Nanobody mutations against an Alteromonadales methyltransferase-domain protein

The target was the methylated-DNA-[protein]-cysteine S-methyltransferase DNA binding domain-containing protein from Alteromonadales.

Target sequence: MIKHVESLSETDKLTPAERIWHTVRLIPPGKVAAYGKIADLAGLPGRARYVGYCLRNLPDSLTLPWHRVLLSSGQIAFKAGTPQAIRQQALLENEHVRVSNNRVNLTEFGWQPSLDVLLHELVF

Starting nanobody, numbered sequentially along the chain: QLQLVESGGGLVQAGGSMRLSCAASRNIAFALMGWHRQAPGKQRELVAKIDGGVIAYADSVKGRFTISRDNTKNTVYLQMNSLKVEDTAVYYCAAQLNPFSPDYWGQGTQVTVSS

All structures were modeled, and every effect on binding is a prediction rather than a measurement.

Round 1. When proline 99 to leucine was applied to the starting binder, the first reference, predicted binding weakened sharply. In CDR3, Pro99 had rested against target Trp66, Phe78 and Gln84, whereas the mutant could not be placed reliably. The rigid proline ring may have shaped the loop to fit this aromatic patch.

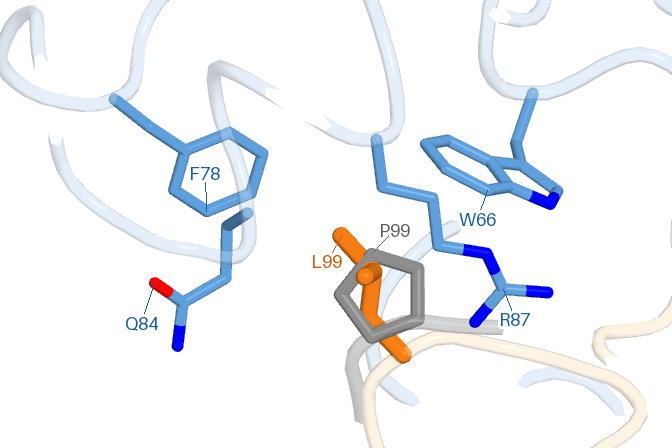
Proline 99 to leucine, with the old side chain gray, the new one orange, and target Trp66, Phe78, Gln84 and Arg87 blue. Dashes in these pictures mark polar contacts in a single prediction; the text counts only contacts that most of the models share.

Round 2. With phenylalanine 30 to tyrosine in CDR1, the binder's modeled engagement was roughly preserved. Both rings lay against target Thr63, Leu64, Pro65 and His67, and the backbone hydrogen bond to target Arg87 remained. The hydroxyl seemed to add little, and the reference kept Phe30.

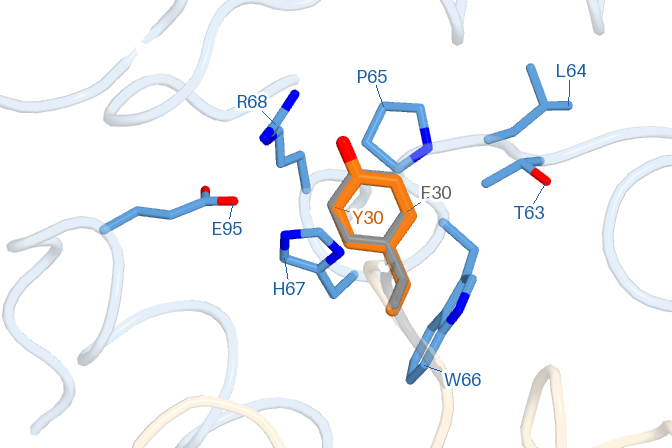
Phenylalanine 30 to tyrosine, near target Thr63, Leu64, Pro65 and His67.

Round 3. Next came leucine 97 to lysine in CDR3. It hurt predicted binding. Leu97 had leaned on target Asp60, while lysine formed a salt bridge with it and hydrogen bonds to the target backbone at Asp60 and Leu62. These bonds perhaps failed to repay the cost of drawing a charged group out of water.

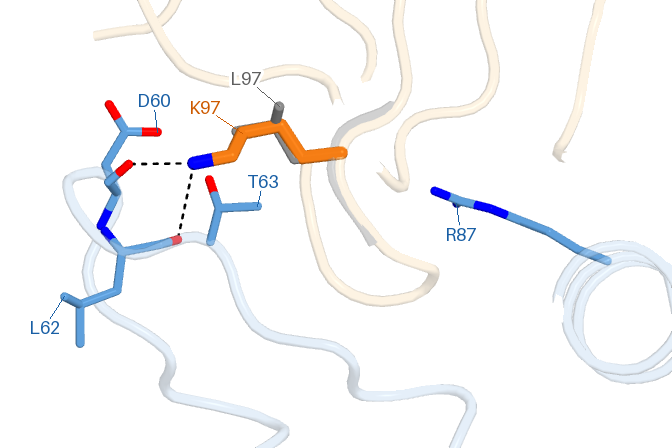
Leucine 97 to lysine, near target Asp60, Leu62, Thr63 and Arg87.

Round 4. Per the model, glycine 52 to tyrosine with glycine 53 to asparagine greatly lowered affinity. The CDR2 glycines had only grazed the target around Leu91 and Asn94, and no dependable complex emerged for the mutant. Crowding or lost backbone freedom was plausible, but neither mutation was tested alone.

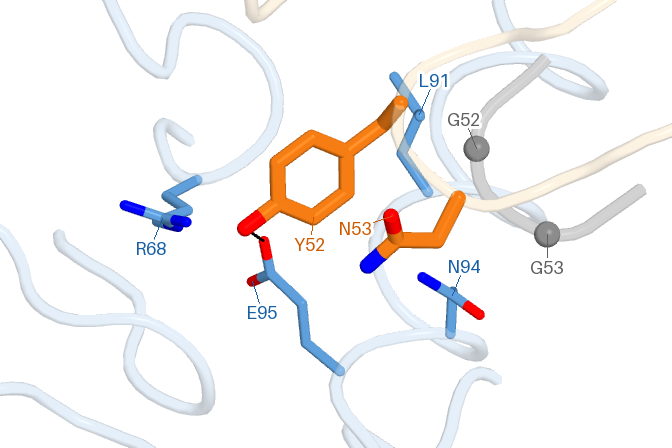
Glycine 52 to tyrosine and glycine 53 to asparagine, near target Arg68, Leu91, Asn94 and Glu95.

Round 5. When leucine 97 to glycine was applied, computed binding became far weaker. The side chain that had met target Asp60 was gone, and the binder's placement became uncertain. Glycine may also have made CDR3 too flexible.

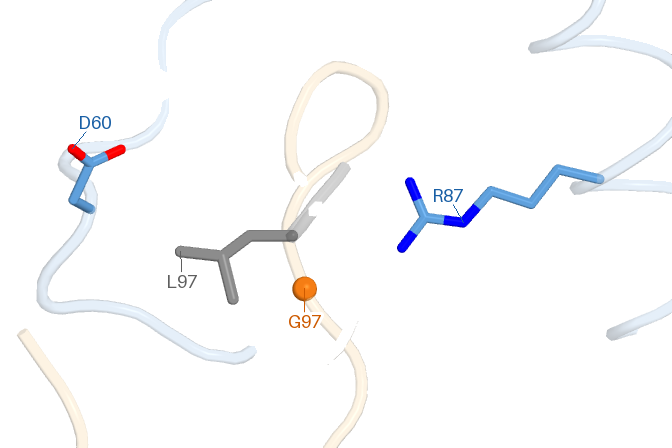
Leucine 97 to glycine, near target Asp60 and Arg87.

Round 6. Once the binder took on asparagine 27 to glutamine and aspartate 51 to arginine, its expected engagement was severely impaired. Asn27 in CDR1 had contacted target Thr63, and Asp51 in CDR2 had formed a salt bridge with target Arg87. The mutant had no convincing bound arrangement. Repulsion between the arginines was a plausible cause, though Gln27 could have contributed.

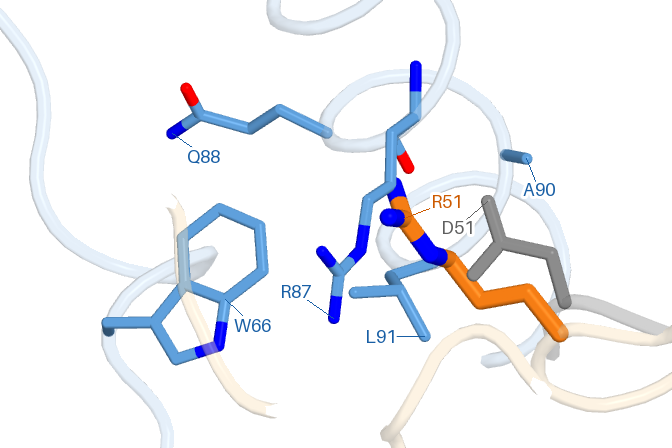
Aspartate 51 to arginine, overlaid on the reference pose near target Trp66, Arg87, Ala90 and Leu91.

Round 7. This round paired glycine 52 to tyrosine with tyrosine 104 to asparagine. Together they badly hurt predicted binding. Gly52 had made little contact, while Tyr104 in CDR3 had hydrogen-bonded to target Asp60. As in round 4, the complex was unresolved, casting suspicion on bulky Tyr52 without isolating it.

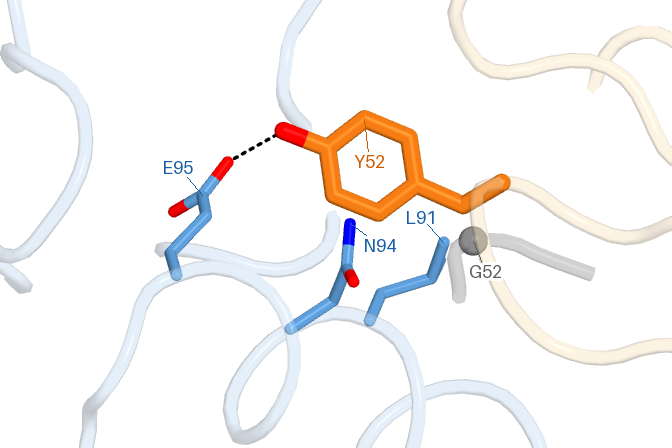
Glycine 52 to tyrosine, near target Leu91, Asn94 and Glu95.

Round 8. Per the model, phenylalanine 100 to glutamine lowered affinity steeply. The CDR3 ring had sat against target Arg56 and Phe78, and with glutamine no reliable fit was found. Arginine and phenylalanine both pair well with an aromatic face, which a flexible amide probably could not replace.

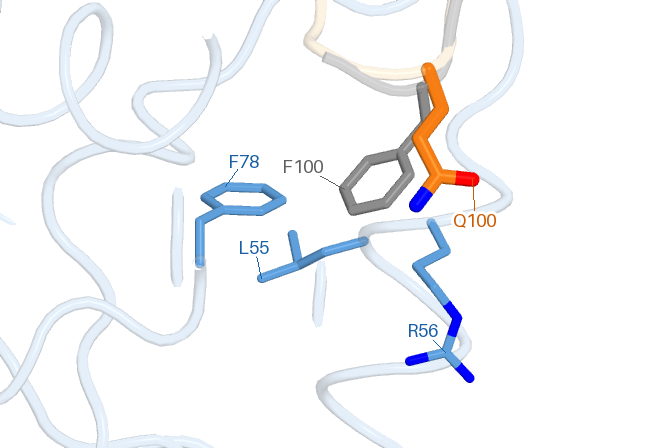
Phenylalanine 100 to glutamine, near target Leu55, Arg56 and Phe78.

Round 9. When glycine 52 to asparagine was applied, predicted binding strengthened. Where glycine had merely brushed target Leu91 and Asn94, Asn52 hydrogen-bonded to target Glu95. Binder Asp51, Val54 and Asn98 gained packing against target Leu91, Asn94 and Leu58, respectively. In exchange, binder Asn27 stopped packing against target Thr63, and binder Phe30 and Gln96 lost backbone hydrogen bonds to target Arg87. A compact hydrogen-bond donor apparently suited this acidic spot on the helix. This design became the reference.

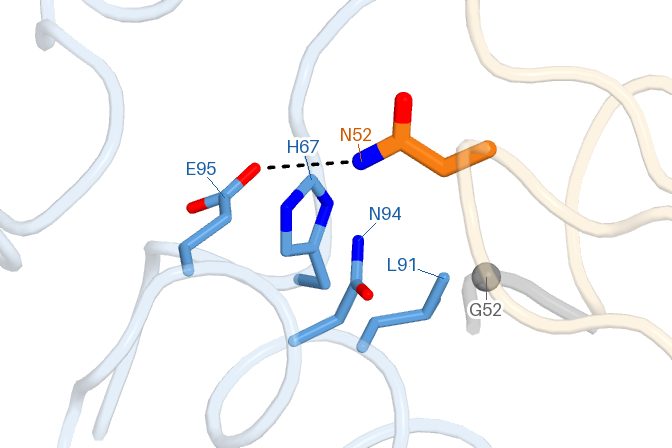
Glycine 52 to asparagine, near target His67, Leu91, Asn94 and Glu95.

Round 10. With arginine 26 to threonine in CDR1, the binder's modeled engagement was enhanced. Arg26 had rested on target Ser61; threonine kept that contact and added a hydrogen bond to the serine's backbone, which its short side chain seemed well placed to reach. Binder Leu97 also gained contact with target Thr63. Binder Asp51 and Val54 lost packing against target Arg87 and Ala90, respectively, and binder Tyr104 lost its bond to target Asp60. Thr26 joined Asn52 in the reference.

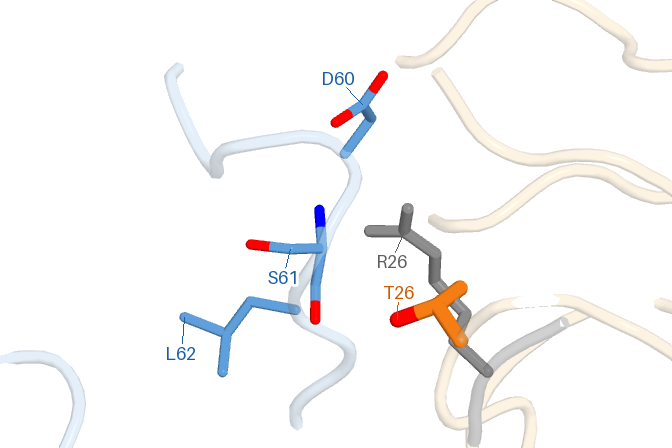
Arginine 26 to threonine, near target Asp60, Ser61 and Leu62.

Round 11. Next came aspartate 51 to lysine with asparagine 98 to serine. The pair hurt predicted binding severely. Asp51 had held the salt bridge to target Arg87 and touched target Leu91, while Asn98 had met target Leu58. The mutant could not be positioned with confidence. Charge reversal at position 51 was again suspect, but could not be separated from the accompanying mutation.

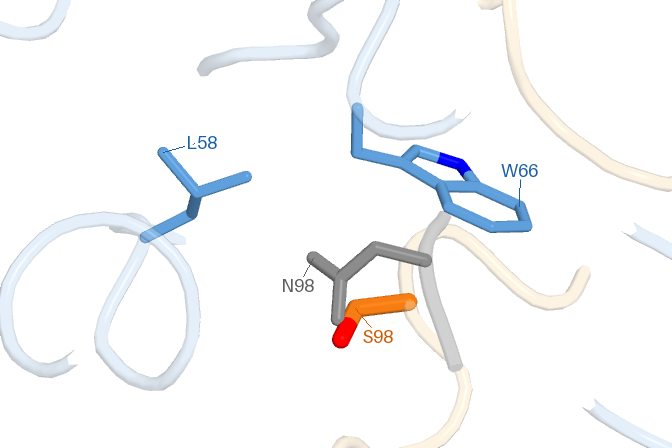
Asparagine 98 to serine, overlaid on the reference pose near target Leu58 and Trp66.

Round 12. Per the model, phenylalanine 30 to tyrosine, now on the updated reference, left affinity about the same. Either ring covered target Thr63, Leu64, Pro65 and His67, and no new bond appeared. Phe30 stayed.

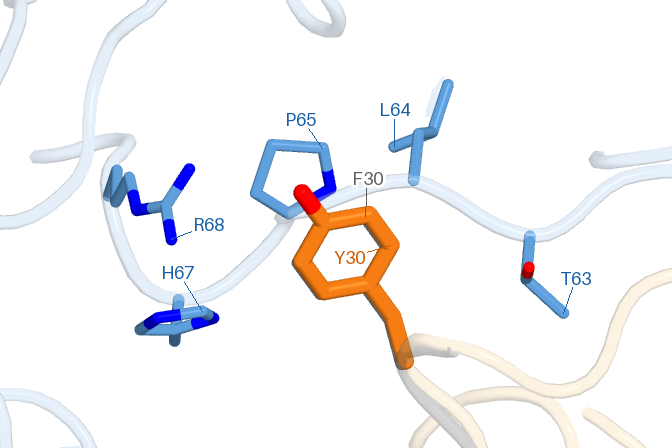
Phenylalanine 30 to tyrosine, near target Thr63, Leu64, Pro65, His67 and Arg68.

Round 13. When leucine 97 to lysine was applied to this reference, computed binding weakened greatly. Lysine hydrogen-bonded to the target backbone at Pro59 and Asp60 and still lay against Asp60, but gave up leucine's contact with target Thr63. Binder Thr26 lost its bond to target Ser61, and binder Asn98 shifted from target Leu58 to Trp66. Restored contacts from binder Asp51 and Tyr104 to target Arg87 and Asp60 did not compensate. Lysine seemed to undo the gains of round 10.

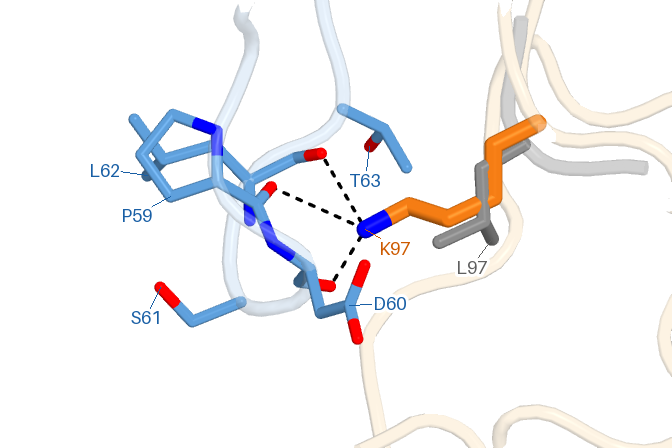
Leucine 97 to lysine, beside the target loop from Pro59 to Thr63.

Round 14. Once the binder took on leucine 97 to aspartate, its expected engagement was heavily impaired. Leucine had fitted against target Asp60 and Thr63, whereas aspartate yielded no trustworthy complex. It probably both sacrificed nonpolar packing and brought two negative charges together.

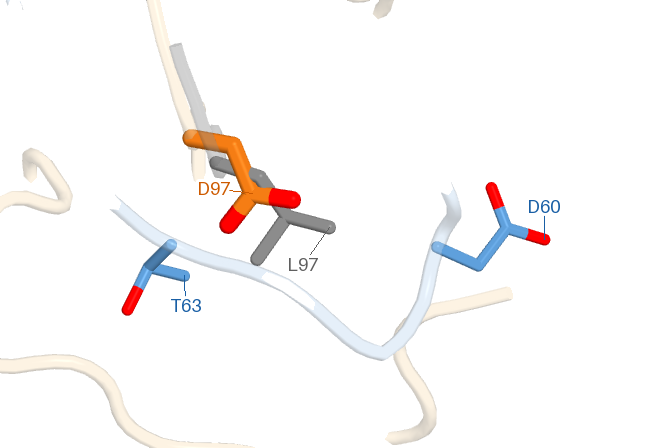
Leucine 97 to aspartate, near target Asp60 and Thr63.

Round 15. This round combined alanine 29 to glutamate with phenylalanine 30 to tyrosine in CDR1. The pair helped predicted binding. Tyr30 kept the ring contacts and gained a backbone hydrogen bond to target Thr63, which binder position 29 only skimmed before and after. Tyrosine alone had been neutral, so Glu29 apparently mattered, at least alongside Tyr30, although its own contacts did not explain why. Both mutations entered the reference.

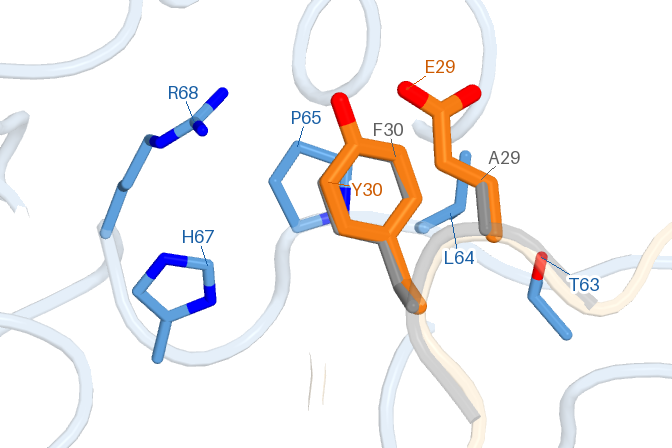
Alanine 29 to glutamate and phenylalanine 30 to tyrosine, near target Thr63, Leu64, Pro65 and His67.

Round 16. Per the model, threonine 26 to arginine with asparagine 52 to glycine lowered affinity. Restoring these starting residues removed the hydrogen bonds to target Ser61 and Glu95. Binder Asp51 and Val54 regained packing against target Arg87 and Ala90, which seemed a poor trade. The reference stood.

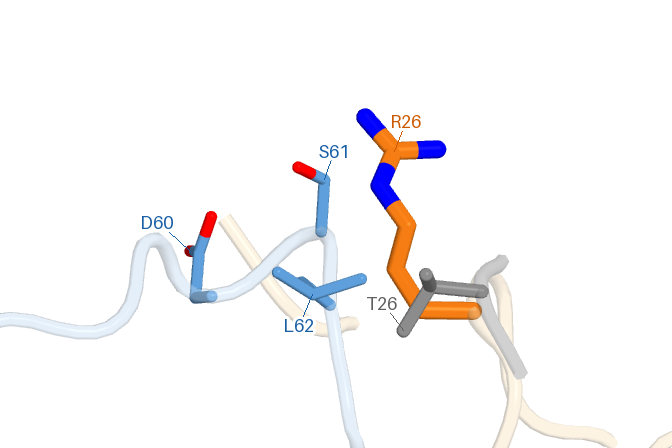
Threonine 26 to arginine, near target Asp60, Ser61 and Leu62.

The best design came from round 15 and was predicted to bind far better than the start. It carried arginine 26 to threonine, alanine 29 to glutamate, phenylalanine 30 to tyrosine and glycine 52 to asparagine.

Final sequence: QLQLVESGGGLVQAGGSMRLSCAASTNIEYALMGWHRQAPGKQRELVAKIDNGVIAYADSVKGRFTISRDNTKNTVYLQMNSLKVEDTAVYYCAAQLNPFSPDYWGQGTQVTVSS

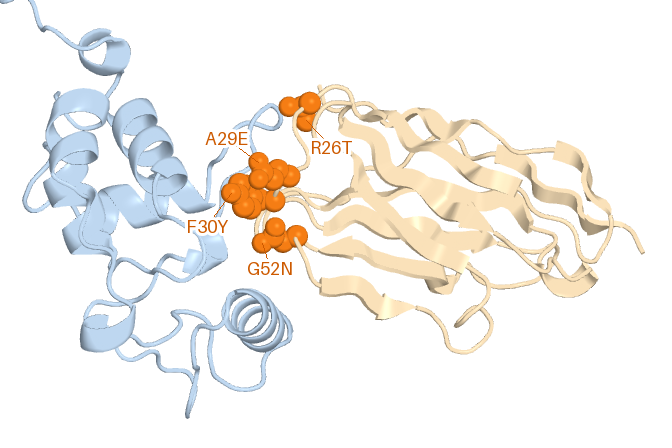
The whole final complex, with the target pale blue, the binder pale orange and the mutated side chains as orange spheres.

Against this target, the predictions favored keeping the nonpolar residues of CDR3: Leu97 against target Asp60 and Thr63, Pro99 against target Trp66 and Phe78, and Phe100 against target Arg56 and Phe78. They also favored an acidic binder residue at 51 facing target Arg87, and an aromatic ring at 30 over target Thr63, Leu64, Pro65 and His67, best as Tyr30 together with Glu29. Small polar side chains brought the other gains, with Thr26 bonding to the backbone of target Ser61 and Asn52 to target Glu95.

The predictions disfavored charge or glycine at binder position 97, even when lysine added polar contacts, as well as leucine at 99 and glutamine at 100. A positive charge at 51 and tyrosine at 52 also looked worth avoiding, though both were seen only in paired mutations.